# Mutating a minibinder against a putative nickel-responsive regulator

The target is a bacterial putative nickel-responsive regulator, possibly just one domain of it: MSGAVRFSVSLGDDLLKHFDAMWKGDGHPTRSEAVQALIRQSLVMKEWQAGTDVAGSVVIVYDHHARALASELVDVQHDYQHVVVATQHAHLDHDNCLESVIVKGKASDVEQFVKRLKSLKGLKHVSLVRTTTGTDV

The starting binder has 93 residues: RRRRRDDDDDDDDDDDDDDEFQEKFGKVVEKIIKKAARAARGDGGDDDDDDDDDDDENRPQIDFEFNIDDDDDLARALRRLMRYYDAEQSQNS

Predicted complex (target, then binder):
């Protein structure tokens, strides 16, 4: 049993130089480690596109004095409680809150949750980190 | 890439599941690496399906080899990724 999958990739020298600069700048110790990370990233994206079970984090920055917005944030999280795992709330300063919502579930449901959040007036920033449950990567 | 230098006719009745699988791996990984390299070069990535019409300008080609242990979680992830790409590649109906 060789226990290994071997394959070769052919790149032009200019593309390879840019590729090598990228993964060295990302801090990978070898090209092989960088390729492994790209494979896993690609699978995560395919899982999100296919609508299967995924994990992620939605990060929101908003002014907590906007009372209507705060109430709508609660309502949206209630509507999507089937994907909400945990919420962490932090005051960045007197006016601004950062909220981190850990999500897990079907990628299509998580995308709908983020779309609903983006529809709210007054959010200063909404970002979704798309990742995996870890089971199949 | 090891066998396509000549017309070595190796497709005669072998139990070639492993060979077919490894060739598909190489193609998928090459596509992923080329996409990442083009993004790192700043190409923007449009008009991307014509690279076999002309022969890519004879640039020196660098080969590099990857070994992934078959029982690693990465090998399992790669097999799942291959299923997505295989469906795209054979989707003609």
């Amino acid at each position: 049993m060789s226990g290994a999958v071997r394959f070769s990739v052919s790149l032009g020298d200019d593309l390879l130089k840019h590729f090598d600069a990228m993964w060295k700048g990302d801090g990978h110790p070898t090209r092989s480690e960088a390729v492994q990370a790209l494979i896993r990233q690609s699978l995560v994206m395919k899982e999100w596109q296919a609508g299967t079970d995924v994990a992620g984090s939605v990060v929101i920055v908003y002014d907590h004095h906007a009372r209507a917005l705060a109430s709508e944030l609660v309502d949206v999280q209630h509507d999507y409680q089937h994907v909400v795992v945990a919420t962490q709330h932090a005051h960045l300063d007197h006016d601004n809150c950062l909220e981190s919502v850990i999500v897990k579930g079907k990628a299509s449901d998580v995308e709908q949750f983020v779309k609903r959040l983006k529809s709210l007036k007054g959010l200063k920033h909404v970002s979704l980190v798309r990742t995996t449950t870890g089971t199949d990567v | 890439r090891r066998r396509r230098r000549d017309d070595d006719d190796d497709d005669d009745d072998d139990d070639d599941d492993d060979d077919e699988f490894q060739e598909k791996f190489g193609k998928v990984v090459e596509k992923i690496i080329k996409k990442a390299a083009r993004a790192a070069r700043g190409d923007g990535g449009d008009d991307d399906d014509d690279d076999d019409d002309d022969d890519d300008e004879n640039r020196p080609q660098i080969d590099f080899e990857f070994n992934i242990d078959d029982d690693d979680d990465l090998a399992r992830a790669l097999r799942r990724l291959m299923r997505y790409y295989d469906a795209e590649q054979s989707q003609n109906s």

The site includes an exposed target strand from Ala4 to Gly12 and neighboring helices bearing Phe19, Val35, Leu38, Ile39 and Leu43. The binder pairs its own strand with the target's and adds two helices, the first around Ile33 and the second around Leu81.

All structures and outcomes here are computed, and none is measured. Mutations are always in the binder, and each variant is compared with its parent, the best design so far.

## Ile33Ala

As for Ile33Ala, the binder is predicted to end up binding far worse. In the parent, Ile33 reaches from the first helix into a hydrophobic pocket of target Val9, Leu11, Phe19 and Val35. The variant has no reliable docked structure, probably because a methyl group cannot fill that space.

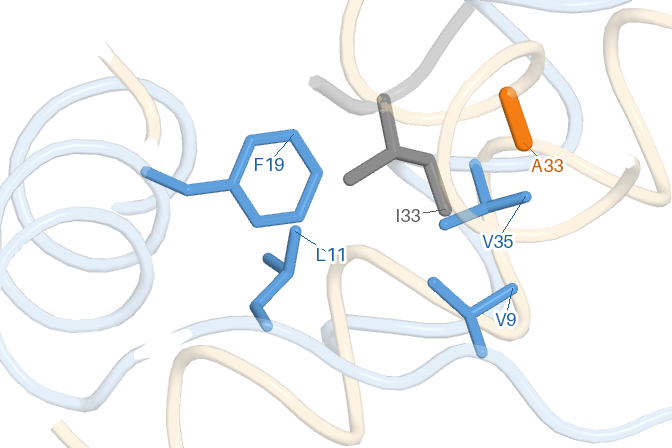
Ile33Ala on the parent's pose near target Val9, Leu11, Phe19 and Val35, with the old side chain gray, the new one orange and target residues blue. The close-ups each come from a single predicted structure, whose polar contacts are dashed; the discussion ignores those that don't recur across predictions.

## Arg41Gln/Asn67Glu/Asp70Tyr/Arg80His

On this prediction, Arg41Gln/Asn67Glu/Asp70Tyr/Arg80His would make binding weaker. Glu67 gains a salt bridge to target Arg6, and Tyr70 adds packing against target Ala4 and Val5. However, replacing the helical arginines removes salt bridges to target Asp14, Glu47 and Asp136, which may outweigh those gains.

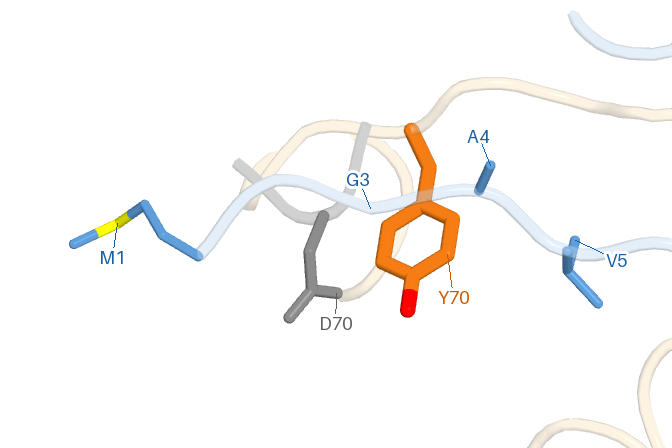
Asp70Tyr near target Gly3, Ala4 and Val5, with the parent laid onto the new pose.

## Gln22Asp/Ile62Phe/Phe66Val/Arg80Met

Once Gln22Asp/Ile62Phe/Phe66Val/Arg80Met is introduced, the design is expected to bind much more weakly, and its placement becomes uncertain. The parent's Phe66 extends from the strand to target Phe7, Val9, Ser32 and Val35. Valine could leave a cavity there, but crowding at 62 or losing Arg80's salt bridges could also contribute.

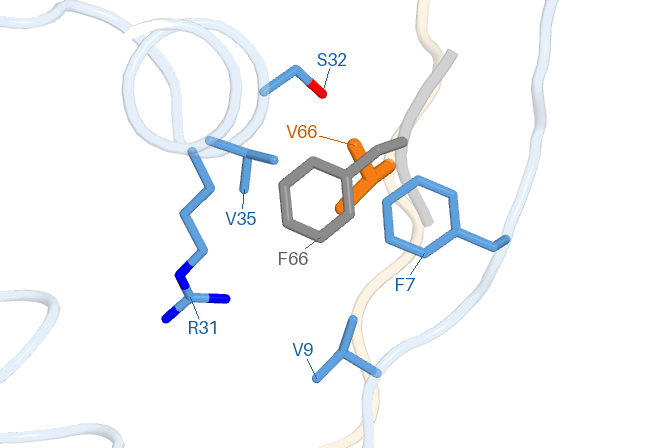
Phe66Val near target Phe7, Val9, Ser32 and Val35.

## Val29Ile

With Val29Ile, the binder ends up binding about as well as before in the model. Both side chains pack from the first helix against target Phe7, Val9 and Ile39. The extra carbon seems to fit without finding a new partner.

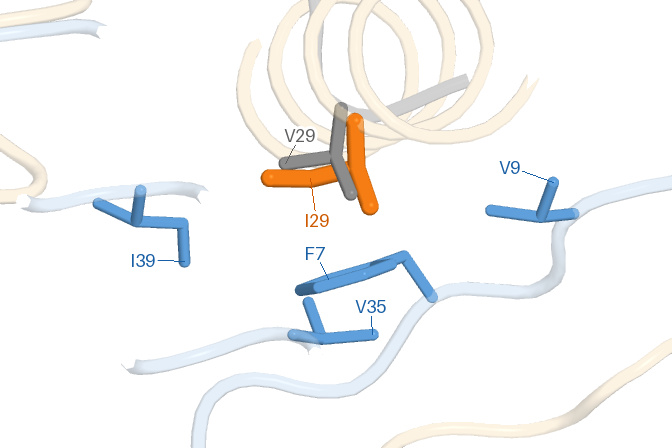
Val29Ile near target Phe7, Val9 and Ile39.

## Glu30Asp/Ile33Thr/Pro60Ile/Glu65Arg

The prediction is that Glu30Asp/Ile33Thr/Pro60Ile/Glu65Arg would make binding far weaker. The pose shifts, Asp30 loses target Val9, and the smaller, polar Thr33 leaves its pocket for target Ile39. Ile60 reaches target Leu16, but Arg65 puts positive charge beside target Arg6. The emptied pocket is a plausible culprit, given Ile33Ala.

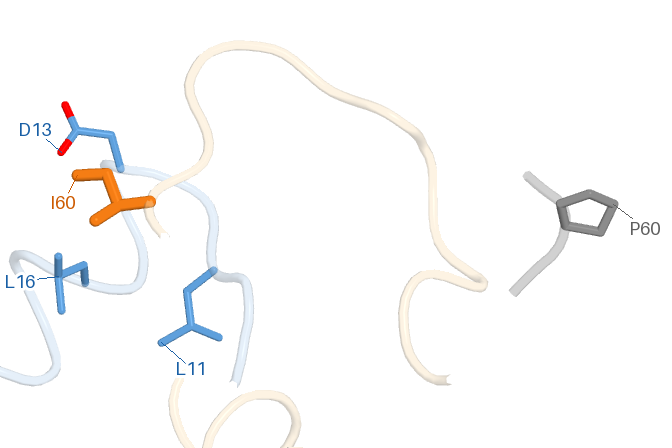
Pro60Ile near target Leu11, Asp13 and Leu16, with the parent laid onto the new pose.

## Asn67Asp

Once Asn67Asp is introduced, the design becomes a tighter binder by prediction. This strand position already lies against target Arg6, and the carboxylate adds a salt bridge with almost no change in size, which likely explains the gain. Glu67 made that bridge too, but alongside mutations that may have masked it. Asn67Asp is carried forward in the new parent.

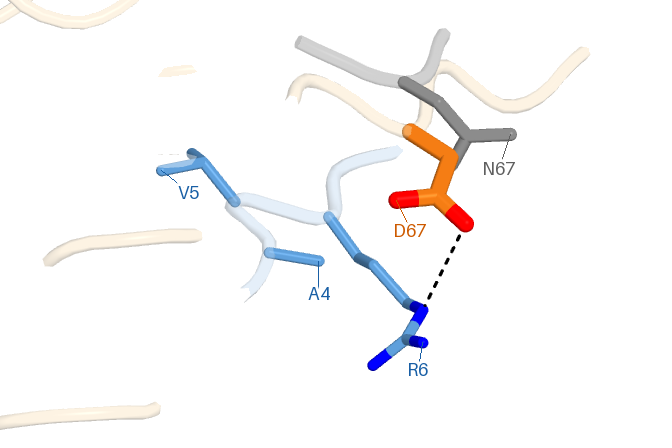
Asn67Asp near target Ala4, Val5 and Arg6.

## Arg59Gln

As for Arg59Gln, modelled binding ends up about where it was. At the start of the binder's strand, a salt bridge to target Asp13 gives way to packing against target Gly12 and Asp14. Either the bridge is worth little or the new contacts compensate.

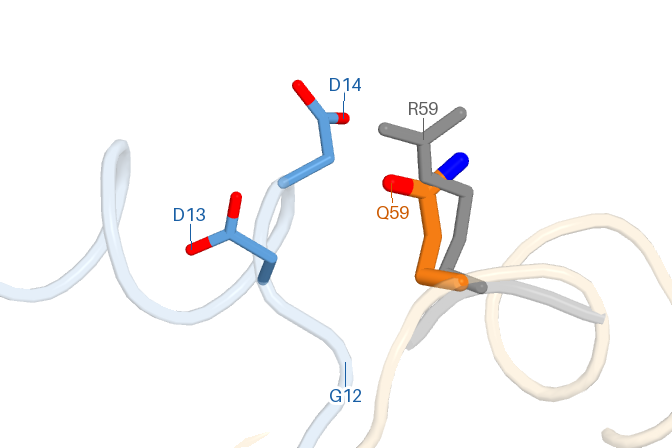
Arg59Gln near target Gly12, Asp13 and Asp14.

## Asp69Lys

On this prediction, Asp69Lys would weaken binding. This loop residue only grazes the target, at Ser2 and Gly3 before and Ala4 after, so its own contacts don't explain the result. Farther away, binder Glu30 and Asp56 lose hydrogen bonds to the target backbone.

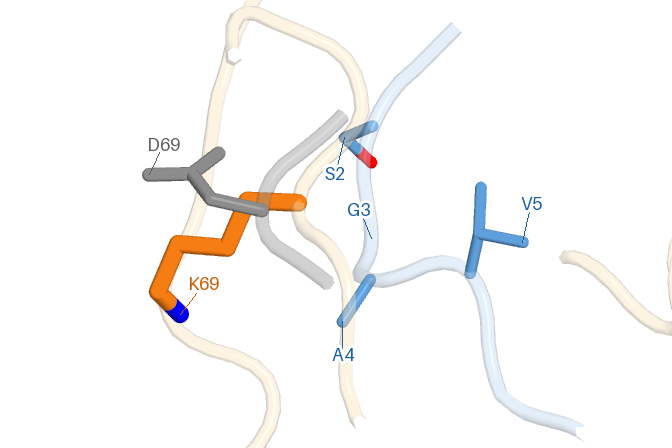
Asp69Lys near target Ser2, Gly3 and Ala4.

## Gly26Asn

Once Gly26Asn is in place, the design is predicted to be a much weaker binder. Gly26, in the first helix, faces target Phe7, Ser8 and Val9 with little contact. Asn26 finds no lasting partner, the pose shifts, and binder Phe25 and Val29 lose hydrophobic contacts. Glycine may be what lets the helix sit close.

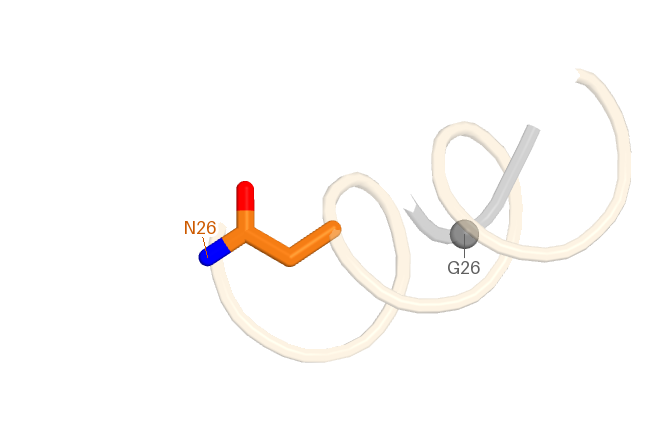
Gly26Asn, with the parent laid onto the new pose and no target residue near enough to draw.

## Asp63Asn

With Asp63Asn, the binder is expected to bind about as well as before. The strand's Asp63 hydrogen-bonds to target Ser10, whereas Asn63 only brushes that region. Neither the bond nor the charge appears important.

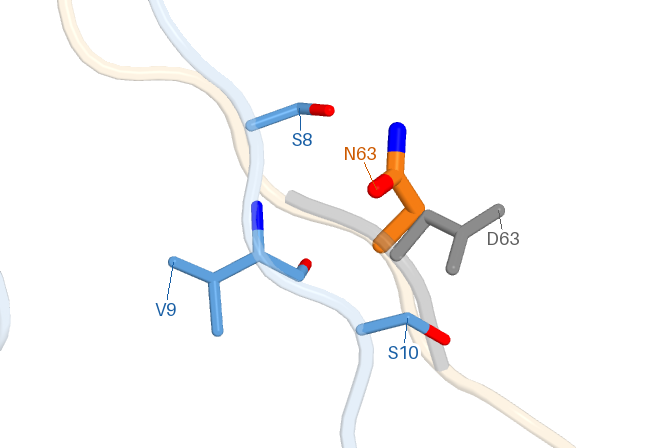
Asp63Asn near target Ser8, Val9 and Ser10.

## Gln22Asp/Gly26Leu/Gln61Phe/Glu88Gln

According to the model, Gln22Asp/Gly26Leu/Gln61Phe/Glu88Gln would make binding far weaker. No trustworthy complex emerges. Phe61 cannot make Gln61's side-chain hydrogen bond to target Ser10, and Gln88 cannot keep the salt bridge to target Lys46. Bulk at 26 is again suspect, although Gln22Asp, next to target Arg6, has also appeared in a much weaker prediction.

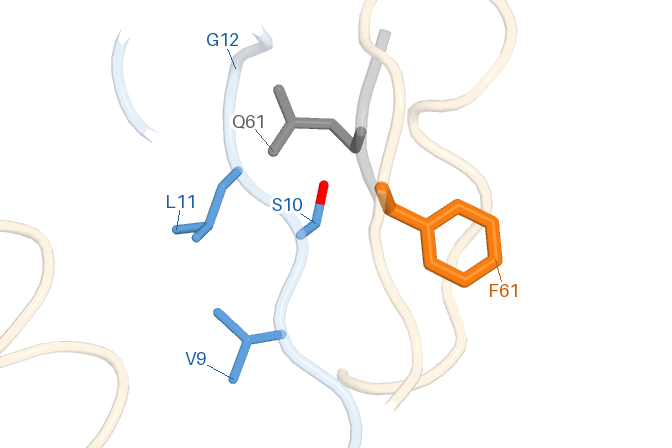
Gln61Phe near target Val9, Ser10 and Leu11.

## Arg41Phe/Asp70Glu/Leu74Ala/Tyr85Gly

Once Arg41Phe/Asp70Glu/Leu74Ala/Tyr85Gly is introduced, computed binding becomes much weaker. In the second helix, Ala74 loses target Ile39 and Arg40, and Gly85 loses target Lys46 and may destabilize the helix. Phe41 drops the salt bridge to target Asp14, while Glu70 keeps only its backbone bond to target Gly3. The losses probably add up.

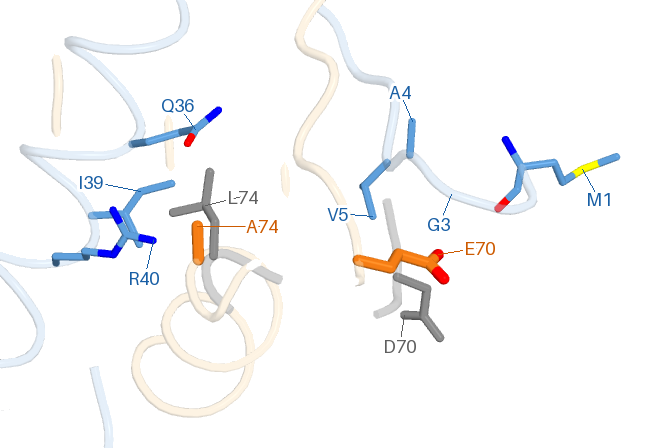
Asp70Glu and Leu74Ala near target Gly3, Val5, Gln36, Ile39 and Arg40.

## Phe25Ile/Ala36Glu/Arg41Trp/Leu78Ile

As for Phe25Ile/Ala36Glu/Arg41Trp/Leu78Ile, predicted binding stays about the same. Ile25 gives up target Val5 while Ile78 picks it up, and Glu36 loses target Phe19. Trp41 keeps target His18 but not the bridge to Asp14, so that bridge looks dispensable, at least in this combination.

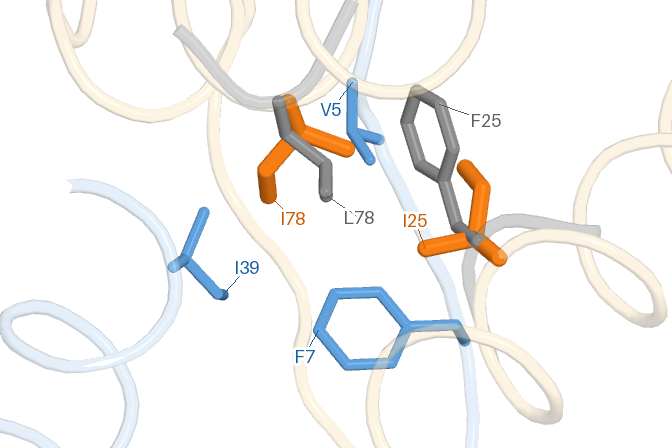
Leu78Ile and Phe25Ile near target Val5, Phe7 and Ile39.

## Phe25Leu/Arg59Gln/Pro60Val/Asp69Lys

On this prediction, Phe25Leu/Arg59Gln/Pro60Val/Asp69Lys would make binding stronger, and this variant becomes the parent. The strand pairing slides by two residues. Val60, which has the backbone NH that proline lacks, pairs with target Leu11 instead of Asp13 and packs against Leu16. Lys69 gains a backbone bond to target Gly3, Leu25 keeps target Phe7 but loses Val5, and Gln59 gives up the bridge to target Asp13.

Alone, Arg59Gln was predicted neutral and Asp69Lys harmful, so context matters and no single mutation gets the credit. Nor is the slide sufficient, since position 60 also paired with target Leu11 in the Gly26Asn and Pro60Ile variants.

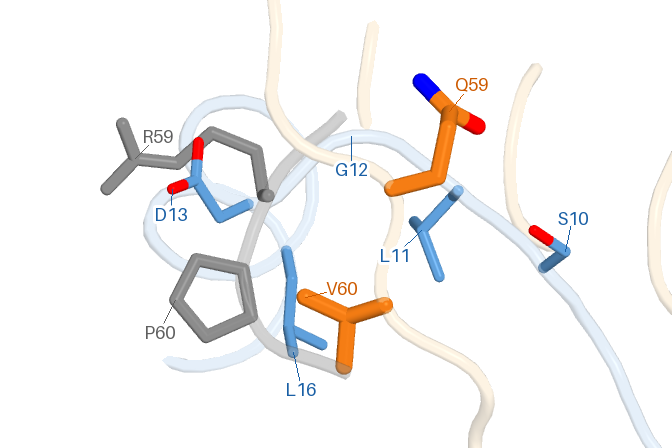
Pro60Val and Arg59Gln near target Leu11, Gly12, Asp13 and Leu16, with the parent laid onto the new pose.

## Glu57Ala/Ile62Thr/Phe66Met/Ala77Ile

Once Glu57Ala/Ile62Thr/Phe66Met/Ala77Ile is introduced, the design is modelled as a weaker binder. The strand slips back to its earlier pairing. Thr62 loses side-chain packing with target Leu11 and Arg31, and Met66 loses target Gln36 and Ile39. Removing Glu57's charge beside target Asp13 and Asp14, and adding Ile77's packing around target Leu43, apparently cannot compensate.

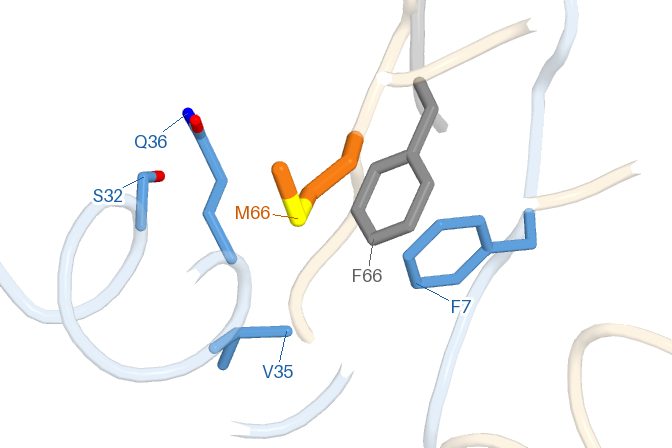
Phe66Met near target Phe7, Val35 and Gln36, with the parent laid onto the new pose.

## Leu81Glu

With Leu81Glu, the binder is expected to end up binding worse. Leu81 packs from the second helix against target Ile39 and Leu43. Glutamate loses Ile39 but gains hydrogen bonds to target Ser42 and the Leu43 backbone, plus a salt bridge to Lys46. These probably don't repay the cost of putting a charge against a hydrophobic patch.

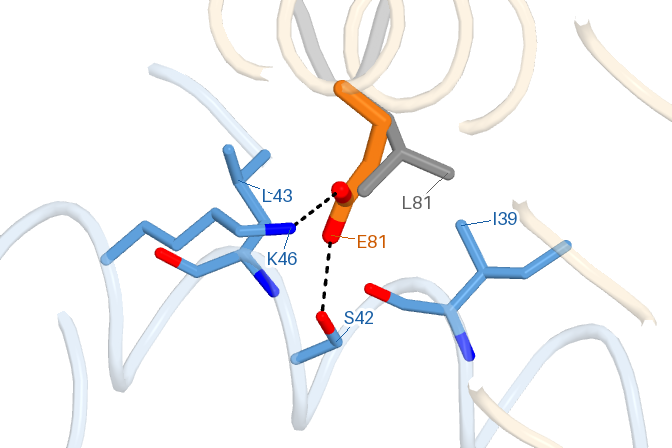
Leu81Glu near target Ile39, Ser42, Leu43 and Lys46.

## Ile62Leu/Glu65Tyr/Ile68Leu/Tyr84Phe

By this prediction, Ile62Leu/Glu65Tyr/Ile68Leu/Tyr84Phe would make little difference to binding. Leu62 keeps target Leu11, Leu16 and Arg31, Leu68 keeps target Val5, and Phe84 keeps target Leu43 and Lys46. Tyr65 loses the salt bridge to target Arg6 but still lies against it. Preserving the packing seems to be enough.

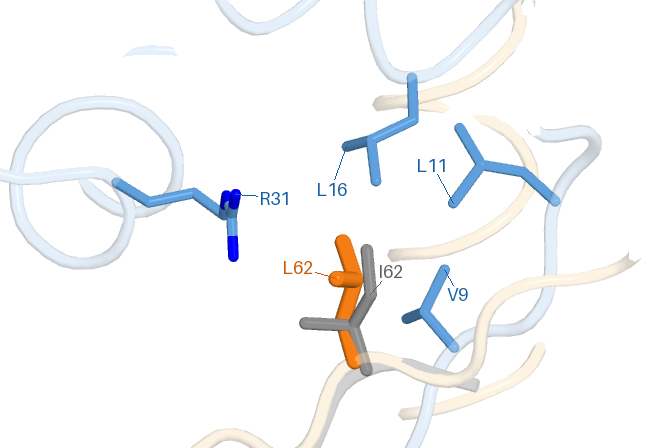
Ile62Leu near target Val9, Leu11, Leu16 and Arg31.

## Glu57Tyr/Ile62Thr/Asp63Ser/Glu65Phe

Once Glu57Tyr/Ile62Thr/Asp63Ser/Glu65Phe is introduced, predicted binding becomes weaker. The strand again reverts, with Ser63 bonding to target Ser10 instead of Ser8. Tyr57 makes no steady contact, Phe65 leaves target Arg6, and Thr62 packs only against target Leu16. Both reverting variants contain Ile62Thr, but both also replace Glu57, so the cause isn't isolated.

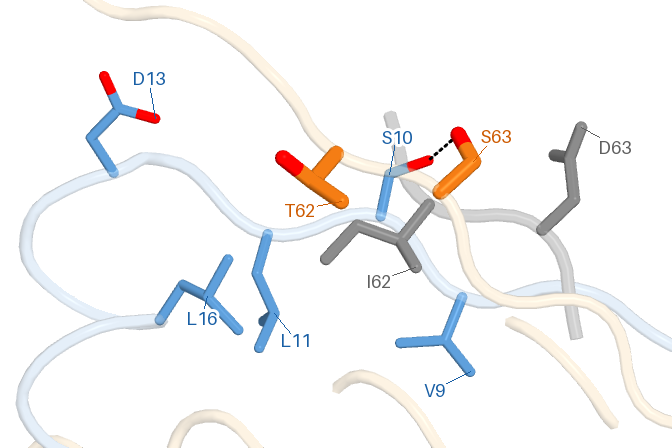
Ile62Thr and Asp63Ser near target Ser10, Leu11 and Leu16, with the parent laid onto the new pose.

## The resulting design

The best design overall carries Phe25Leu/Arg59Gln/Pro60Val/Asn67Asp/Asp69Lys: RRRRRDDDDDDDDDDDDDDEFQEKLGKVVEKIIKKAARAARGDGGDDDDDDDDDDDENQVQIDFEFDIKDDDDLARALRRLMRYYDAEQSQNS

It is predicted to bind far better than the starting binder, with a confidently modelled interface.

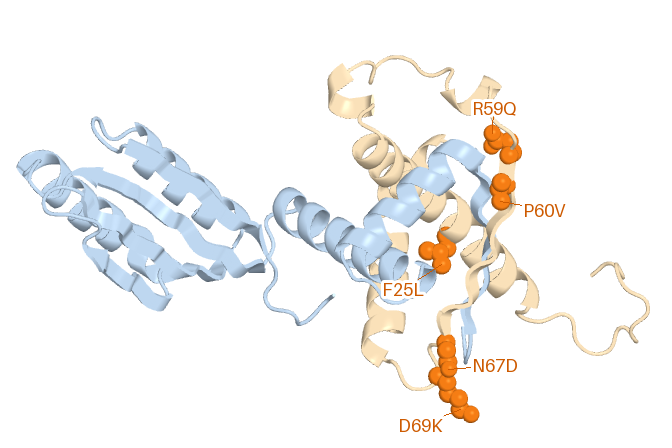
The whole final complex, with the target pale blue, the binder pale orange and side chains that differ from the start as orange spheres.

## What this target wants from a binder

The predictions favor a strand paired along the target from Gly3 to Asp13, with hydrophobic side chains facing inward. In the best design these are Val60 against target Leu16, Ile62 (or leucine) against Leu11 and Leu16, and Phe64 and Phe66 against Phe7 and Val35. An acidic residue near target Arg6 also looks useful. Asp67 supplies it in the earlier pairing, and Glu65 after the slide.

In the first helix, the predictions favor a bulky aliphatic residue at 33 for the pocket around target Val9, Phe19 and Val35, valine or isoleucine at 29, and glycine at 26. The second helix should cover target Ile39 and Leu43 with hydrophobic residues such as Leu78 and Leu81. Some peripheral polar contacts, such as those tested at 59 and 63, appear negotiable.

The clearest things to avoid, on these predictions, are shrinking Ile33, adding a side chain at 26 and placing an acid at 81. Threonine at 62, smaller residues at 66 or 74, and positive charge beside target Arg6 also look unfavorable, though they appear only in combined mutations.